Client: My target is the Rho termination factor N-terminal domain-containing protein from Staphylococcus: MTLYKVEVQFLDGQDDNHLYKIGDIYPRVGIKPTQKRIEELSSDNNRRNVVAISKLDLNKLKLSELRELAEQRGIDDVSTRKKVDLIEALEGAK

The starting design is a 63-residue minibinder: SNPLDEFLAEIFKDADEMRRYGREYLDEYRASGELSPEEIAQLERDIEAAIKAAEKDQRDRAQ

Computed backbone of the complex, before any changes:
């Protein structure tokens, strides 16, 4: 699953009216958005006319940042995994 | 799709915007005649519940 960085605050009625703040990771653990929803949020062609999320390029993150993200998303053994393993786990997580 | 699902597909800056839009959304359905009075009442309750959930989450994430 591709992960996104939240660029502007928004309420997501498709995620139980959860408030996403700038710097949060989209989607929350356990949410599986449709491709249509991702397109709505990642373009300015939406009701608010804003780009709300942008693709998070995991390959550009430092190892320490990947470990922190992986831990937040419930991945085990983050301190012993190599960068490529963390990225694979993050992209495969539910 | 049903009227509640259409409402929940929108994005809002905050719970105040959601509440303002919800009022307009219900008024449009009241004017259209597409829904019975009972269906309007149920939609209004469901929208209010969603707004209250948004208000709670917004409060919980404040400071």
């Amino acid at each position: 699953m591709t992960l996104y960085k939240v660029e502007v605050q928004f309420l997501d009625g498709q995620d139980d009216n959860h408030l996403y703040k700038i710097g949060d990771i989209y989607p929350r653990v356990g949410i599986k958005p449709t491709q249509k929803r991702i397109e709505e949020l990642s373009s300015d062609n939406n009701r608010r006319n804003v780009v709300a999320i942008s693709k998070l390029d995991l390959n550009k993150l430092k190892l320490s940042e990947l470990r922190e993200l992986a831990e937040q998303r419930g991945i085990d053994d983050v301190s012993t995994r190599k960068k490529v393993d963390l990225i694979e786990a993050l992209e495969g997580a539910k | 799709s049903n009227p509640l699902d259409e409402f929940l597909a929108e994005i809002f800056k905050d719970a105040d915007e959601m509440r303002r839009y919800g009022r307009e959304y219900l008024d449009e359905y009241r004017a259209s005649g597409e829904l019975s009075p009972e269906e309007i009442a149920q939609l209004e309750r469901d929208i209010e519940a969603a707004i209250k959930a948004a208000e709670k989450d917004q409060r919980d994430r404040a400071q």

How does it sit?

Consultant: The loop after the binder's first helix lies against the target. Its Ile11 nestles among target Phe10, Leu41, Asn46 and Arg48, while Phe12 pairs backbones with target Leu11. From the binder's third helix, Arg61 forms a salt bridge with target Asp24. All structures and outcomes here are predictions, so real binding may differ.

Client: What do the binder mutations Glu10Phe and Ala50Asn do?

Consultant: Predicted binding is weaker. Loop residue Glu10 has a salt bridge to target Arg47, and Ala50 in the third helix hydrogen-bonds through its backbone to target Asn17. The variant cannot be placed reliably, so the cause is unclear.

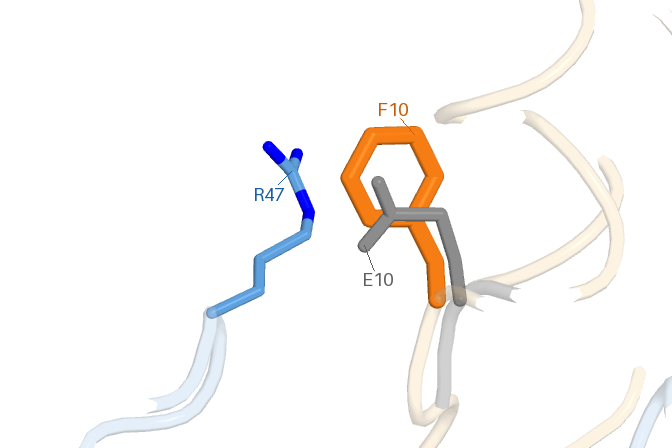
Glu10Phe beside target Arg47, with the old side chain gray, the new one orange and target residues blue. Dashes in these pictures mark polar contacts in a single prediction; the text goes by what most predictions agree on, which may be fewer bonds.

Client: And Lys13Ala with Asp57Asn?

Consultant: The modelled interface improves, making this the parent sequence for the next step. Loop position 13 keeps its backbone hydrogen bond to target Gln9 without the long side chain. In the third helix, position 57 switches from the backbone of target Leu19 to that of target Asp16 and Asn17. An amide can donate hydrogen bonds to backbone carbonyls, which may help, though either mutation could be responsible.

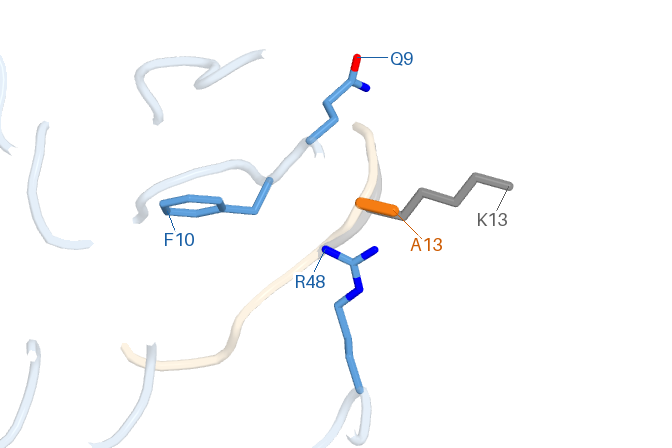
Lys13Ala with target Gln9, Phe10 and Arg48.

Client: What about Ala9Met and Gln58Phe?

Consultant: They bring a large predicted loss. In the parent sequence, the Ala9 backbone bonds to target Arg37 and Gln58 rests on target Leu19. Bulkier side chains may fit poorly on these helices, but no dependable arrangement emerges to confirm it.

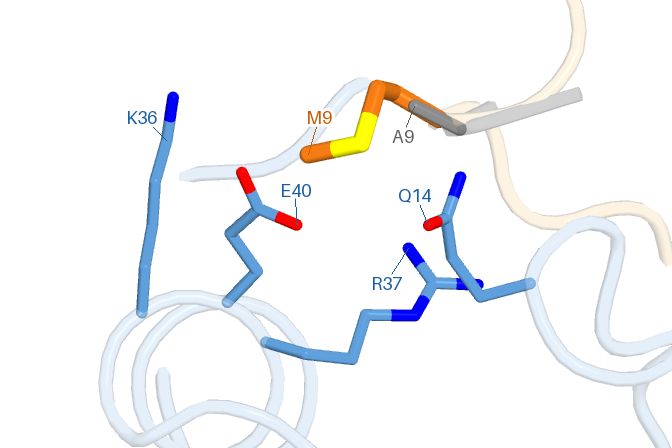
Ala9Met with target Gln14, Lys36, Arg37 and Glu40.

Client: How do Ala13Gly and Arg61His fare?

Consultant: Predicted binding is much weaker. Arg61 normally lies along target Leu19 and Lys21 and reaches target Asp24. Histidine is shorter and mostly uncharged, and glycine may loosen the loop, although the variant's placement is uncertain.

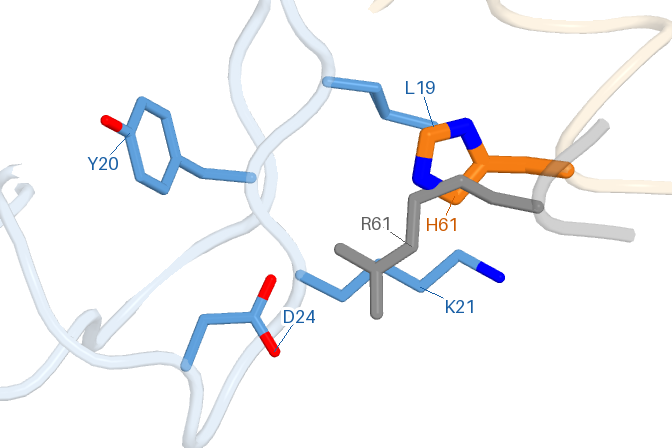
Arg61His with target Leu19, Tyr20, Lys21 and Asp24.

Client: Next, Phe12Asp with Ala54Arg?

Consultant: The pair is predicted to be highly damaging. Phe12 bonds to the backbone of target Leu11, and Ala54 packs against that same leucine. Charged groups may be unwelcome around its hydrophobic side chain, but the new contacts cannot be trusted.

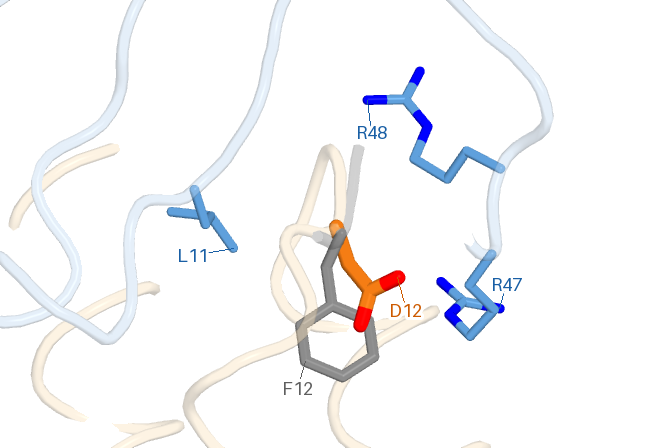
Phe12Asp, overlaid on the parent's pose, with target Leu11, Arg47 and Arg48.

Client: What happens with Leu8Tyr and Glu17Ser?

Consultant: The modelled interface deteriorates. Tyr8 still covers target Gly13 from the first helix, but Ser17 in the second gives up glutamate's salt bridge to target Arg47. That lost charge pair is a plausible cause.

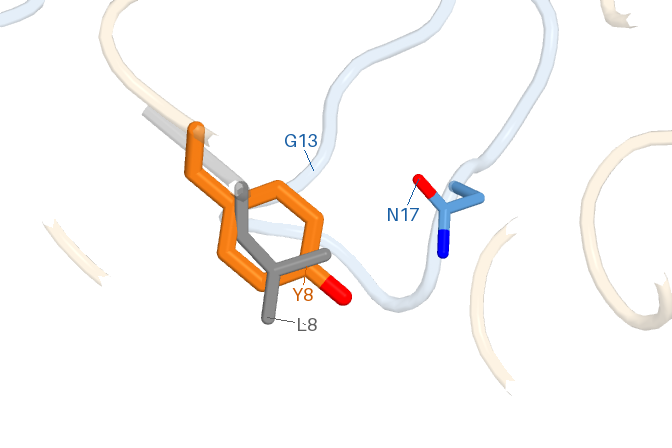
Leu8Tyr with target Gly13 and Asn17.

Client: And Asp14Leu with Gln58Ile?

Consultant: This step is predicted to be strongly deleterious. Loop residue Asp14 only grazes target Gln9 and Leu11, while Gln58 leans on target Leu19. The variant finds no convincing position, leaving the loss unexplained by contacts.

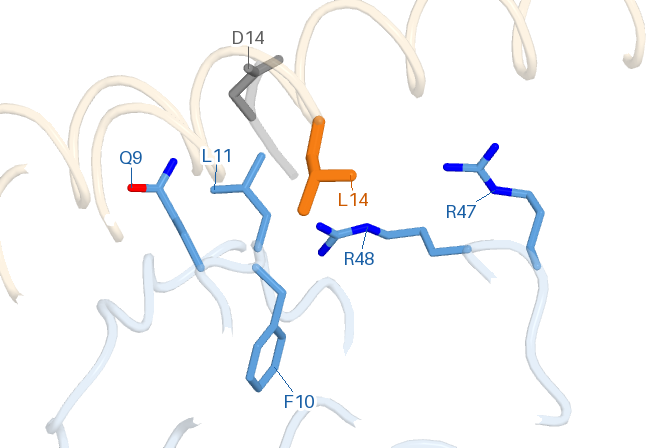
Asp14Leu, overlaid on the parent's pose, with target Gln9, Phe10 and Leu11.

Client: What of Phe12Val and Arg61Met?

Consultant: They are predicted to be neutral, so the parent sequence stays. Val12 keeps the backbone pairing with target Leu11 and also packs against it. Met61 retains contact with target Leu19 but loses the bridge to target Asp24. That bridge seems dispensable here, though changes elsewhere, including a new one from binder Glu24 to target Arg47, may compensate.

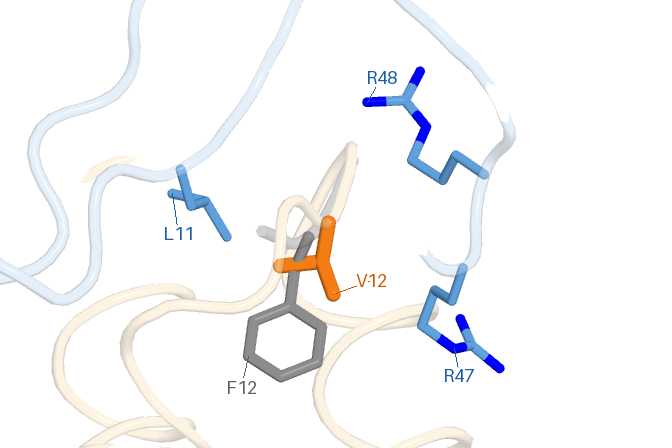
Phe12Val with target Leu11, Arg47 and Arg48.

Client: How about Ile11Ala with Arg61Lys?

Consultant: The modelled interface deteriorates sharply. Ala11 still touches target Phe10 but no longer packs against target Leu41, Asn46 or Arg48. Lys61 stays on target Leu19 and loses target Asp24. Since the previous step tolerates losing that bridge, the underfilled site around position 11 is the likelier cause.

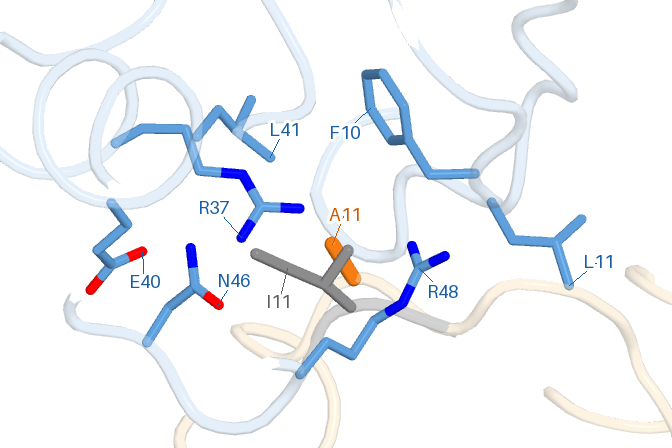
Ile11Ala with target Phe10, Leu41, Asn46 and Arg48.

Client: And Glu10Phe with Ile11Pro?

Consultant: Predicted binding is stronger, and both are carried forward. Binder Phe10 trades a salt bridge for packing along target Arg47 and Arg48, as aromatic rings often do with arginine. Pro11 keeps contact with target Phe10, Leu41 and Arg48, and may stiffen the loop. Glu10Phe also appears in an earlier losing pair, so the accompanying changes seem to matter.

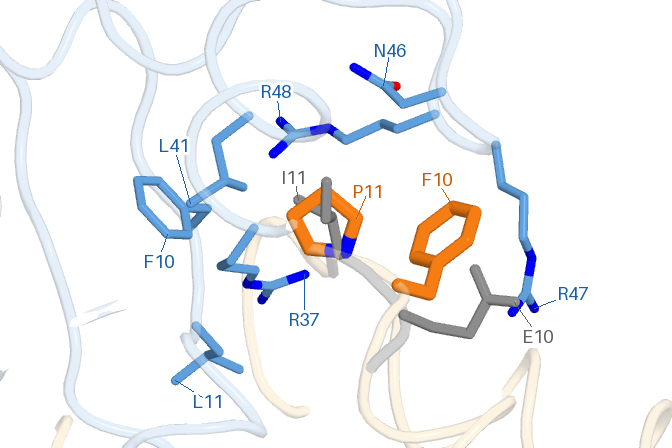
Ile11Pro and Glu10Phe with target Phe10, Leu41, Arg47 and Arg48.

Client: What does Ala53Gln do alone?

Consultant: It gives a predicted gain and joins the parent sequence. Ala53 in the third helix only brushes target Asp16 and Asn17, and glutamine likewise just skims target Asp16. Neighbouring Ala54 now packs against target Asn17, suggesting that the helix settles better.

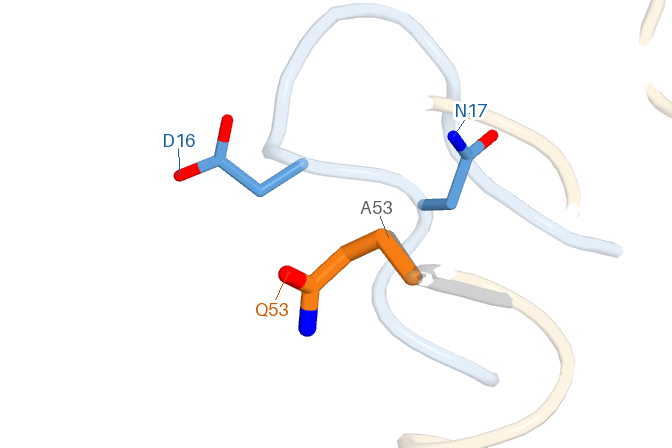
Ala53Gln with target Asp16 and Asn17.

Client: Then Leu8Val with Tyr21Ile?

Consultant: The predicted loss is large. Leu8 covers target Gly13, whereas Tyr21 hardly reaches target Arg47. No reliable complex results. Both replacements are beta-branched and could unsettle their helices, but that is conjecture.

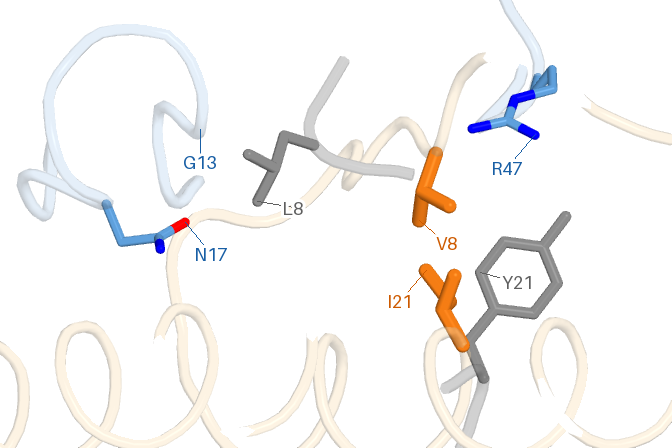
Leu8Val and Tyr21Ile, overlaid on the parent's pose, with target Gly13, Asn17 and Arg47.

Client: What about Phe10Glu and Phe12Gln?

Consultant: They are predicted to be beneficial, and both are kept. The restored Glu10 lies against target Arg47 and bonds to its backbone. Gln12 preserves the pairing with target Leu11 and adds a hydrogen bond to target Arg47, which a phenyl ring cannot match. Polar partners may suit this arginine in the proline-containing loop.

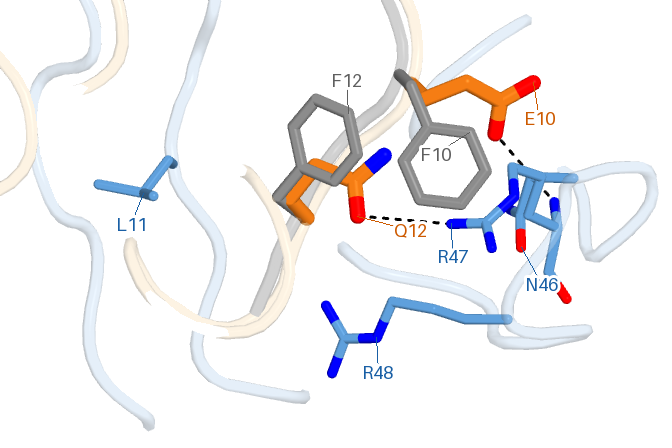
Phe12Gln and Phe10Glu with target Leu11, Asn46, Arg47 and Arg48.

Client: And Leu8Ser with Asp14Phe?

Consultant: Predicted binding is far weaker. Serine offers little to replace leucine over target Gly13, and phenylalanine puts a hydrophobic ring at the interface's edge. With the binder's position unresolved, neither can be singled out.

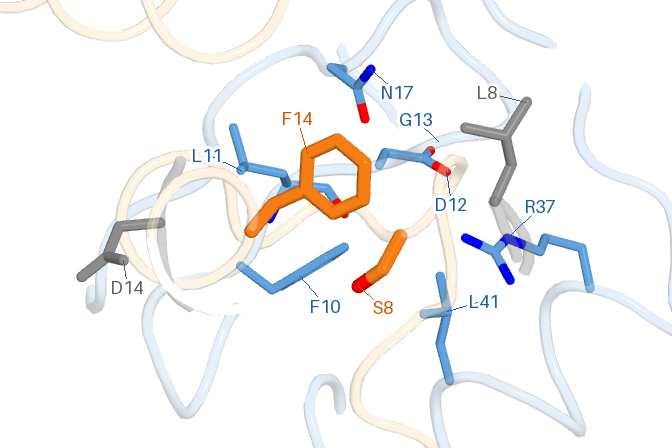
Leu8Ser and Asp14Phe, overlaid on the parent's pose, with target Phe10, Leu11 and Gly13.

Client: How do Ala9Asp and Gln12Phe compare?

Consultant: They are predicted to be tolerated, without gain, and are not kept. Asp9 adds a hydrogen bond to target Gln14 but approaches the like charge of target Glu40. Phe12 loses the bond to target Arg47, and Pro11 slips off target Leu41. These effects may cancel.

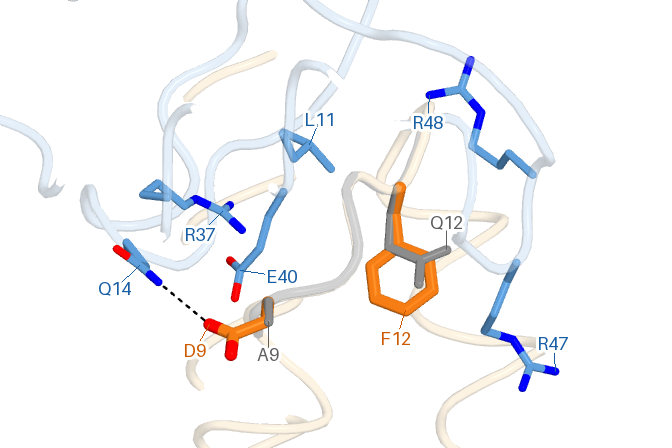
Gln12Phe and Ala9Asp with target Leu11, Gln14, Glu40 and Arg47.

Client: What about Glu10Arg?

Consultant: Predicted binding is about the same, and the parent sequence stands. Arg10 keeps glutamate's packing and hydrogen bond at target Arg47 and also lies against target Arg48. Charge at this position therefore seems to matter little.

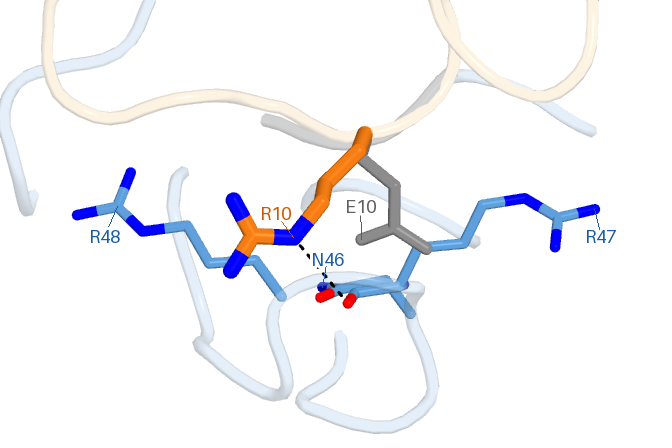
Glu10Arg with target Asn46, Arg47 and Arg48.

Client: Which design is best overall?

Consultant: The one carrying Ile11Pro, Phe12Gln, Lys13Ala, Ala53Gln and Asp57Asn. Its interface is confidently modelled, and predicted binding is far stronger than at the start: SNPLDEFLAEPQADADEMRRYGREYLDEYRASGELSPEEIAQLERDIEAAIKQAEKNQRDRAQ

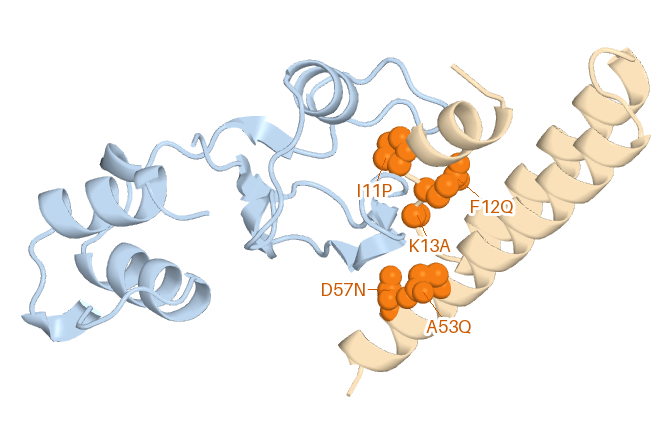
The final complex, with the target pale blue, the binder pale orange and side chains that differ from the start as orange spheres.

Client: So what does this target want from a binder?

Consultant: The predictions favor a loop that fills the site at target Phe10 and Leu41 with proline or isoleucine at position 11, and pairs backbones with target Leu11 at position 12. Several side chains are tolerated at 10 and 12, with glutamate and glutamine offering hydrogen bonds to target Arg47. Along the third helix, they favor Gln53 and Asn57 as amides near target Asp16 and Asn17, a small Ala54, and a long side chain at 61 over target Leu19.

They disfavor alanine at 11, hydrophobic replacements at 14 or 58, charges at 12 and 54 together, and replacing Leu8. Each of those warnings comes from paired mutations, so blame on any single position remains tentative.